# Reading a minibinder's interface with a DUF4367 protein

The starting design is a 67-residue minibinder, modelled against a DUF4367 domain-containing protein from Tumebacillus.

Target sequence: MKRVIGYLLGMMLIFFANSTYAAEINQGYTTVEQAVKQFEEKHGQGIKAPTFLPLQYSQQKGRVYDSDAKLELEYTHQSETLIVFVSPNKEPLRTSEFHETVLLKDGTKAYYRVSTPGFHQLDFTKGNLNYKIWASSKSKYVTSSKELVRVANSII

Starting binder: SEEREKLRKEQAEFLKKVMEEVPEKGFPGSVEHKGFKLELKGLKTEEEVLTAALKYADLIDDAEDAQ

Folding the sequences together gives this model.
Amino acid sequence: MKRVIGYLLGMMLIFFANSTYAAEINQGYTTVEQAVKQFEEKHGQGIKAPTFLPLQYSQQKGRVYDSDAKLELEYTHQSETLIVFVSPNKEPLRTSEFHETVLLKDGTKAYYRVSTPGFHQLDFTKGNLNYKIWASSKSKYVTSSKELVRVANSII
Amino acid sequence: SEEREKLRKEQAEFLKKVMEEVPEKGFPGSVEHKGFKLELKGLKTEEEVLTAALKYADLIDDAEDAQ
């Protein structure tokens, strides 16, 4: 009885999340500056968009997700994509999935991995915010943790 | 947990389905598999589709972690 009820409740929450994000994933974009402002207004603290990027992206956009107030900044040039996510720190980072631990300029510990198919990914927590930086796994310009560390250093 | 592991498995199946269908059938507007659905209309490349699919999976994972 209890296990069956737990599975049913878990399945219902997963279906709700799936429906919510299916509706959001490709909509609601504005400028980077407006997205940063929206995030700051919603959370009561400011963040910086990166001032270092590994190449000159031709397109940039940002958004704040309605369902969870996560910030997304997306930079695109042809097939090259870099994404910065910022969210309230609700859970610890999942460090068991990372290939490398590195230090940012202020001593913050960051965690790096590469997924295939997927992204080069650098994750860190600073203050009450979690940051994720994704770059296309096929990128010619992001080939190691070093490039993402430079992006992260330009945010903190 | 068993629920988290099942979700991971279902998301991996969905990603595989998205990437298989897109290369063979072009960009079909959407892909749906076992309760996951991702709208792909307006996306022009495999990289855009992969990015959308991985963002979708990550957002679902974050929602699960917040519970």

The binder's second helix makes most of the contacts. Its L50, T51 and L54 cover a patch formed by target P117, G118, F119 and W134, while its Y56 and L59 lie against the target helix around Y21. Binder K55 pairs with target E72 and E74, and binder D58 and D62 with target K70 and K132.

Every structure and binding outcome here comes from prediction, and nothing was measured. Each round mutates the baseline, the best design so far.

## E2I, L54W and K55N

What happens when E2I in the first helix joins L54W and K55N in the second? The predicted effect is strongly negative, and the binder has no reliable placement. Asparagine cannot keep K55's salt bridges to target E72 and E74, and tryptophan may crowd the patch that L54 covered. The marginal E2 seems a less likely culprit.

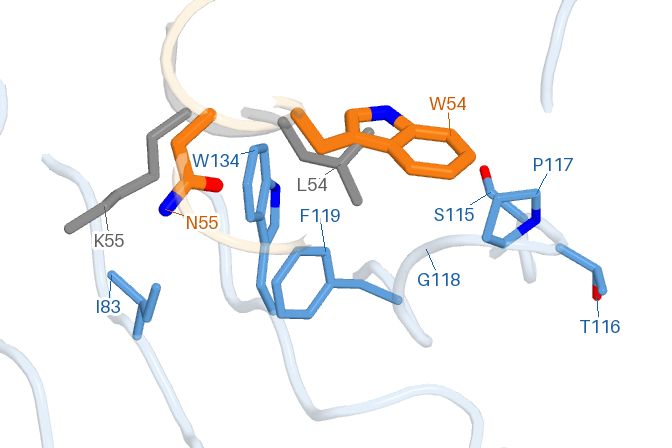
K55N and L54W on the earlier pose near target I83, F119 and W134, with old side chains gray, new ones orange and target residues blue. Here and below, any dashes link polar atoms that lie close in one sampled model; only those that persist from model to model count as bonds in the text.

## T51I, Y56I and L59W

How does the second helix take T51I, Y56I and L59W? The predicted effect is negative. These positions touched target F119, N18 and Y21, among others, and the variant's pose is uncertain. Losing Y56's broad ring could matter, but the three mutations cannot be separated.

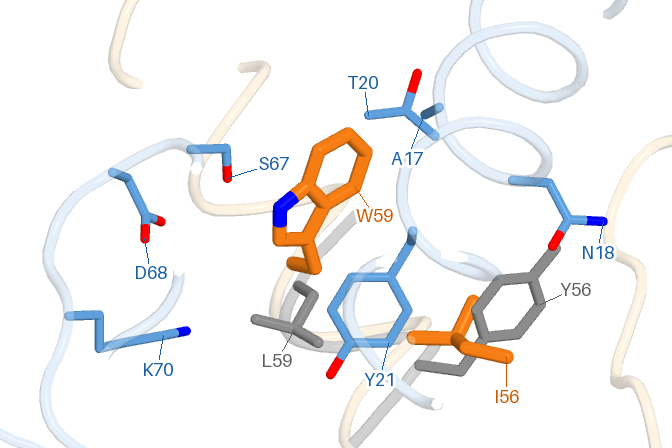
L59W and Y56I near target A17, N18, T20 and Y21.

## T51A and A52L

What if T51A shrinks one side chain while A52L enlarges the next? The predicted effect is sharply negative, with no settled pose. Alanine offers target F119 less surface than threonine, and leucine may not fit where A52 grazed target I25 and N26.

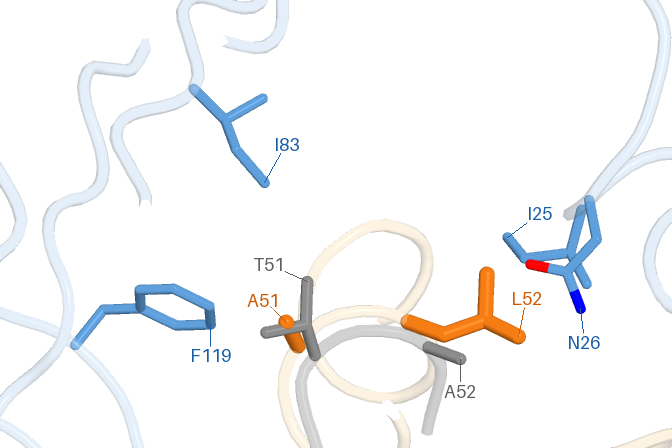
T51A and A52L on the earlier pose, near target I25, N26 and F119.

## E2D, E39Q and D65L

Do E2D, E39Q and D65L, spread along the chain, change the picture? Their predicted effect is negative, and the docking becomes doubtful. Binder E39 bonded to target N26 through a backbone hydrogen bond, which glutamine could keep. Leucine cannot replace D65's salt bridge to target R94, making that the more plausible cost.

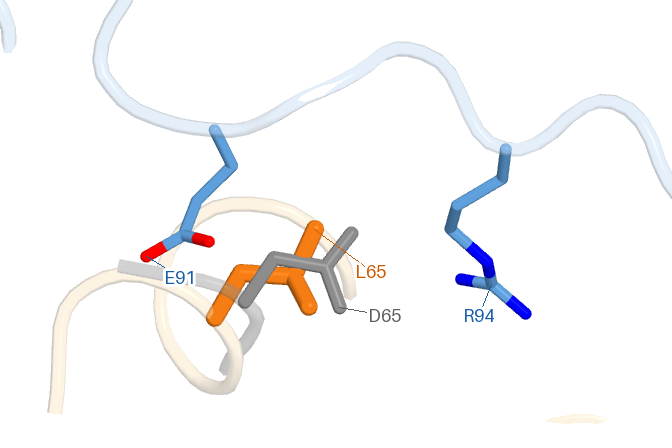
D65L near target E91 and R94.

## L38Q and T51E

How do L38Q in the second strand and T51E in the second helix fare? The pair has a large negative predicted effect and no dependable pose. L38 rested on target I25 and T51 on target F119, so a polar or charged replacement probably suits these greasy partners poorly.

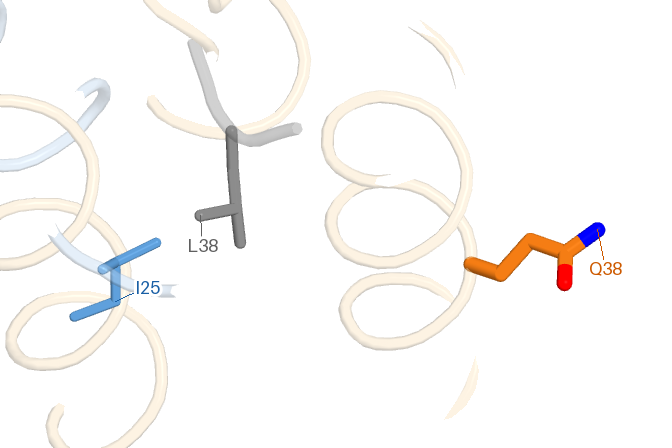
L38Q on the earlier pose, beside target I25.

## L15F and D62E

What comes of L15F and D62E, one in each helix? The predicted effect is strongly negative, leaving the binding mode unresolved. L15 only brushed target P117, while D62 paired with target K70 and K132. Added bulk or a displaced charge could be responsible, but the contacts do not say which.

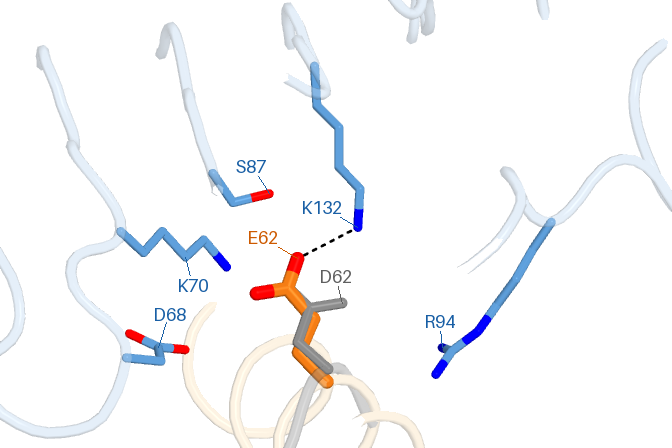
D62E near target K70, R94 and K132.

## L54Y and L59W

Suppose L54Y and L59W turn two second-helix leucines into aromatics: what follows? The predicted effect is positive, and this becomes the baseline. Y54 keeps leucine's contacts with target G118, F119 and W134, adds S115 and hydrogen-bonds to the P117 backbone. W59 lies along target A17, T20, Y21 and E24, bonding to T20 and the A17 backbone.

Each ring combines a broad face with a hydrogen-bond donor, which may explain their joint gain. The pose also shifts: binder G35 gains a backbone bond to target N18, and binder E39 loses its bond to N26.

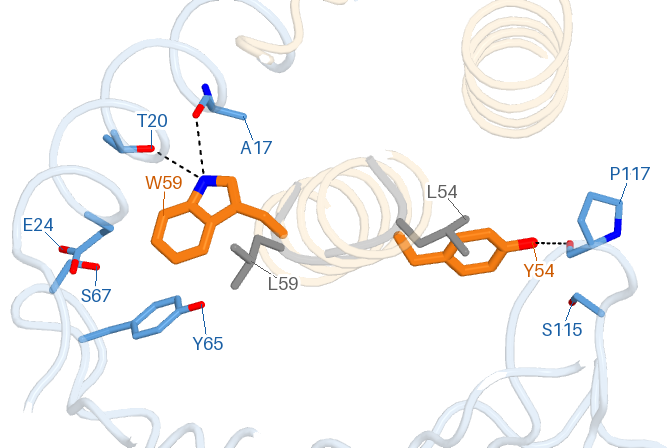
L59W and L54Y with target A17, T20, E24, S115 and P117.

## Y54Q

Can Y54Q stand in for the new tyrosine? Its predicted effect is heavily negative, and no trustworthy pose emerges. Glutamine can donate a hydrogen bond but has no ring to cover target F119 and W134. Since leucine also docked here, hydrophobic surface appears to be the basic need.

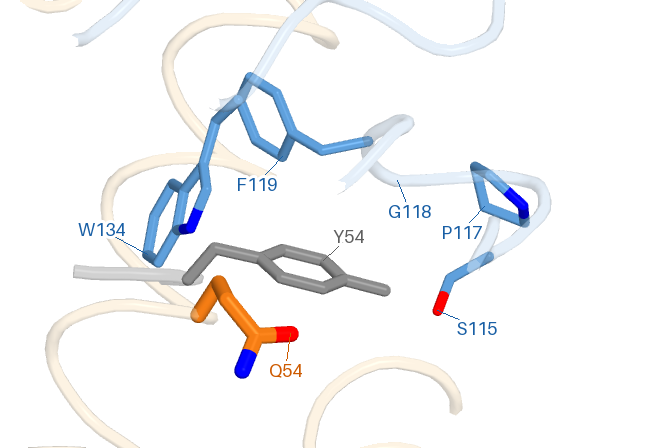
Y54Q on the earlier pose, near target P117, F119 and W134.

## M19I, T51V and E64I

What do M19I in the first helix and T51V and E64I in the second do together? The predicted effect is strongly negative, with the binder's position uncertain. M19 had no lasting target contact, T51 touched target F119, and E64 touched target L13 and paired with R94. Losing that salt bridge is one candidate, but nothing here isolates it.

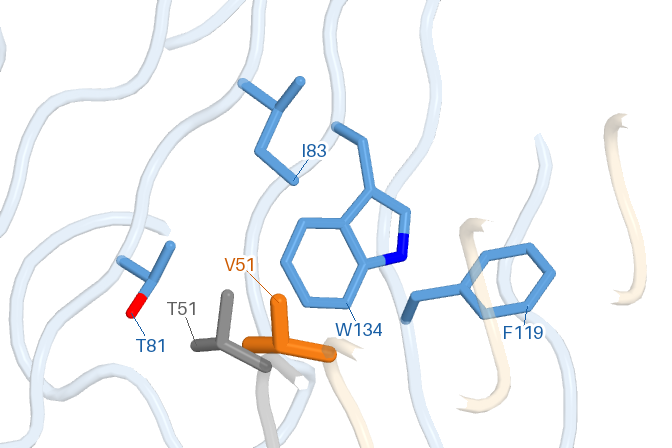
T51V near target T81, I83, F119 and W134.

## P23I, T51V and E64I

And if T51V and E64I come with P23I in the first helix instead? This time the predicted effect is positive, and all three enter the baseline. Valine swaps threonine's hydroxyl for a methyl and touches target T81 as well as F119, plausibly a snugger fit.

I64 gives up the bridge to target R94 and only skims L13, so that bridge is evidently dispensable. Binder position 23 makes no steady target contact before or after, leaving the contrast with the previous round unexplained.

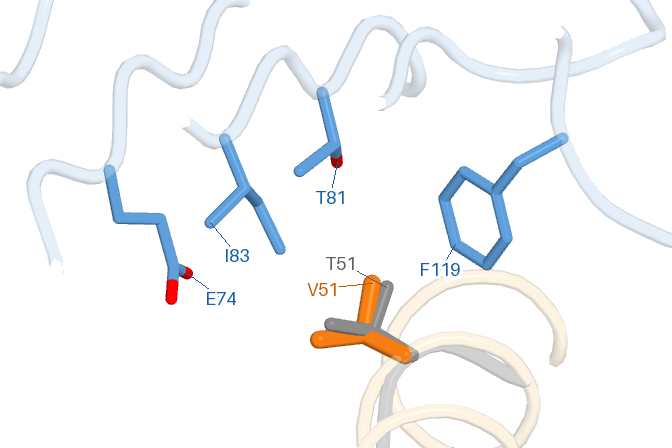
T51V with target T81, I83 and F119.

## G35K and Y56H

How does the baseline respond to G35K in a loop and Y56H in the second helix? The response is a large negative predicted effect, without a credible pose. Both original residues hydrogen-bonded to target N18. Lysine may disfavor the backbone shape that glycine allows, and histidine offers target Y21 a smaller ring.

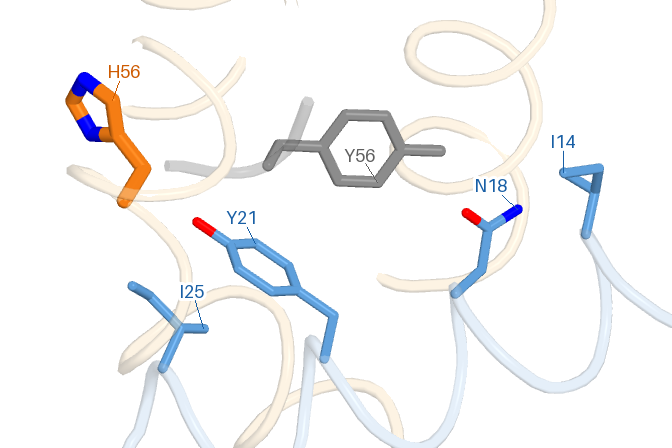
Y56H on the earlier pose, near target N18 and Y21.

## R8K, L50D and V51A

Where do R8K in the first helix and L50D and V51A in the second lead? The predicted effect is deeply negative, and the docking is unclear. R8K keeps a positive charge near target R94. The other two probably cost more: aspartate puts charge where L50 covered target P117, G118 and F119, and alanine trims the surface facing T81 and F119.

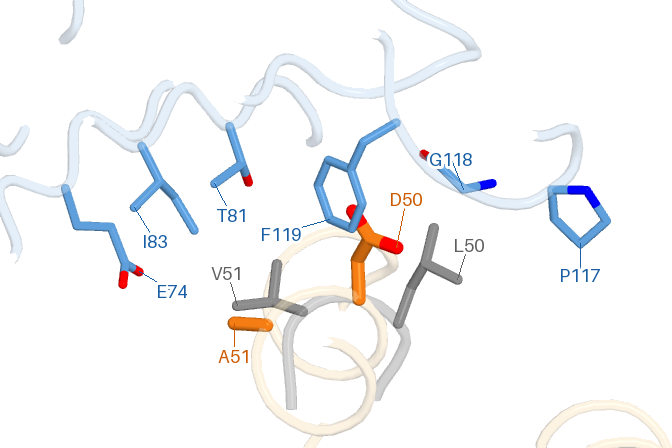
L50D and V51A on the earlier pose, near target T81, P117 and F119.

## E3H and V51W

What about E3H and V51W, a ring in each helix? Their predicted effect is strongly negative. H3 meets target Y7, and W51 extends valine's contacts to target I83, W134 and S136. However, the pose shifts, breaking hydrogen bonds from binder E47 to target S136 and from binder G35 to target N18. Tryptophan may be wedging the interface out of place, so touching more residues need not help.

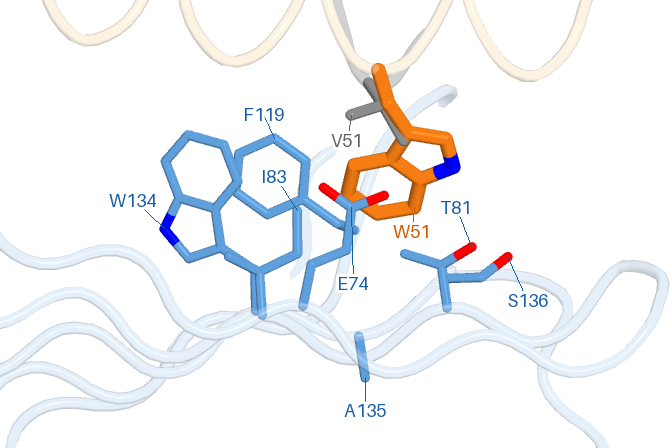
V51W among target T81, I83, F119, W134 and S136.

## M19I

What does M19I do alone on the present baseline? The predicted effect is positive, and the mutation is carried forward. Methionine had no steady partner, whereas the more rigid isoleucine rests against target P117, probably extending the hydrophobic cover of that loop. Binder D62 also regains a salt bridge to target K132. M19I was part of an earlier losing set, so its value seems to depend on the surrounding sequence.

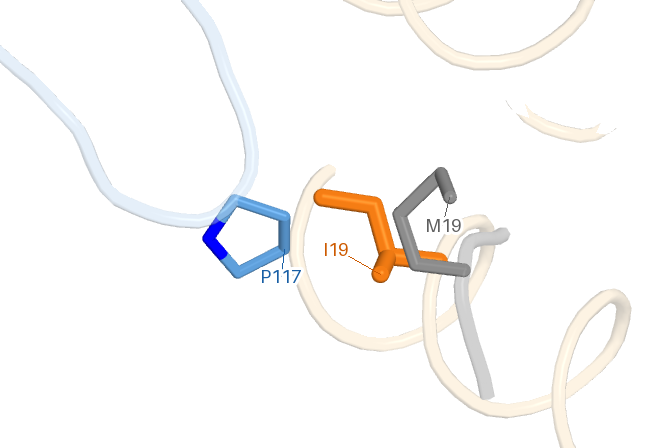
M19I beside target P117.

## L7Q, F36M and E47Y

How do L7Q, F36M and E47Y, in both helices and a strand, work out? The predicted effect is severely negative, with no convincing placement. Binder L7 and F36 both lay against target I14, and E47 hydrogen-bonded to target T81 and S136. The mutations likely weaken a greasy contact and a polar anchor at once.

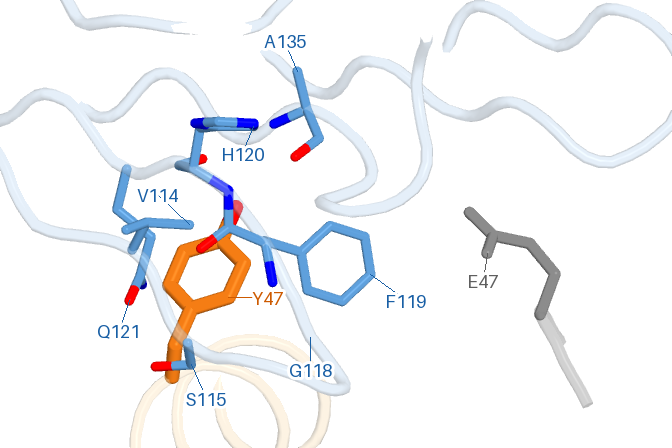
E47Y on the earlier pose, near target S115, F119 and Q121.

## Y54W and W59Y

Are the two aromatics interchangeable through Y54W and W59Y? The swap has a negative predicted effect. W54 still covers target F119 and W134 but loses S115 and the bond to the P117 backbone. Y59 bonds to target T20 and S67 but gives up A17. Binder D58 and D62 also lose salt bridges to target R94. Where each ring places its donor seems to matter.

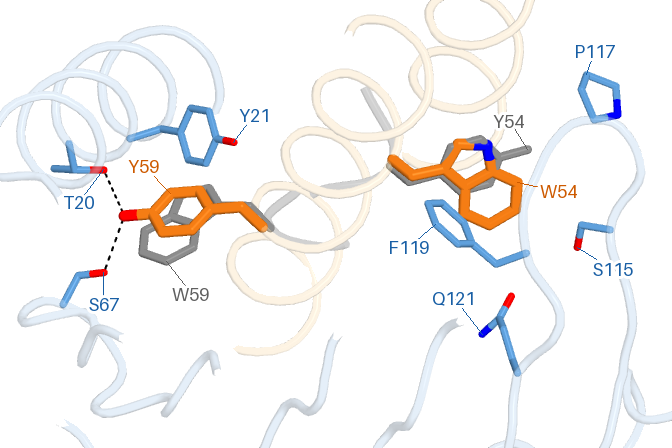
W59Y and Y54W with target T20, Y21, S67, P117 and F119.

## F36I

What does F36I do in the second strand? The predicted effect is strongly negative, although the side chain stays hydrophobic. Isoleucine touches target F15 where phenylalanine touched I14. Hydrogen bonds from binder G35 to target N18 and from binder W59 to target T20 disappear, suggesting that the ring helps align the binder on this helix.

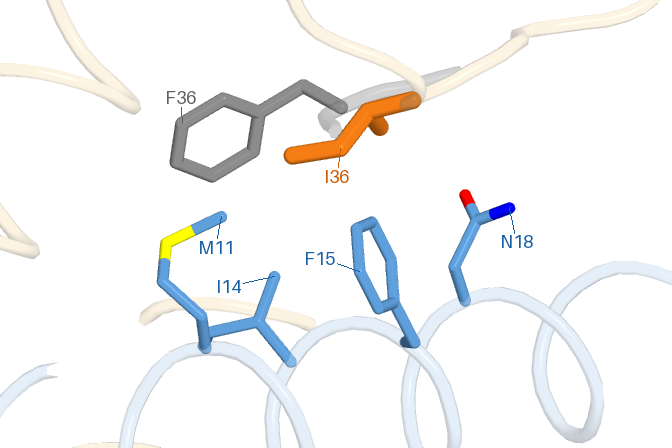
F36I near target I14, F15 and N18.

## Q67W

How does Q67W fare at the binder's C-terminus? It brings a large negative predicted effect and an ill-defined pose. Glutamine leaned on target L13, which might seem a good partner for tryptophan. That lone contact does not explain the result.

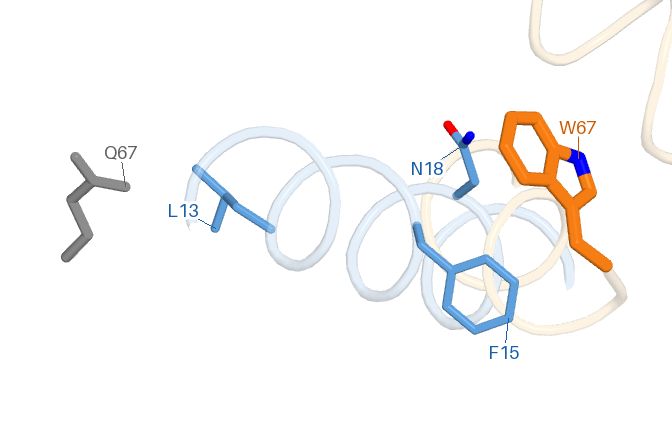
Q67W on the earlier pose, near target L13, F15 and N18.

## What the target wants

The best design carries M19I, P23I, T51V, L54Y, L59W and E64I. Its predicted binding is far better than the start's, and its interface is modelled with confidence.

Final binder: SEEREKLRKEQAEFLKKVIEEVIEKGFPGSVEHKGFKLELKGLKTEEEVLVAAYKYADWIDDAIDAQ

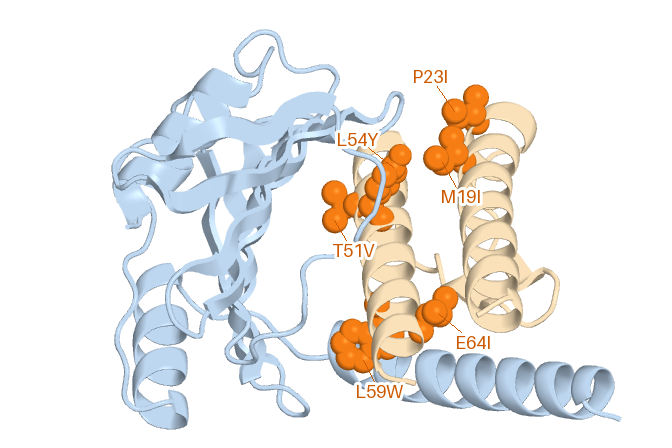
The final complex, with the target pale blue, the binder pale orange and side chains that differ from the start as orange spheres.

The predictions favor a second helix that spans two surfaces. Against target P117, F119 and W134, they favor binder L50, a compact V51 and tyrosine at 54, supported by I19 from the first helix. Along the target helix from I14 to E24, they favor tryptophan at binder position 59, with Y56, F36, L7 and G35 retained.

Polar anchors surround this packing, though none is tested alone. Binder E47 bonds to target T81 and S136, binder K55 pairs with target E72 and E74, and binder D58, D61, D62 and D65 face target R94 or K132.

The predictions argue against glutamine at binder position 54, isoleucine at 36 and tryptophan at 67. Less directly, they discourage charge at 50 or 51, very small or very large side chains at 51, and exchanging the rings at 54 and 59.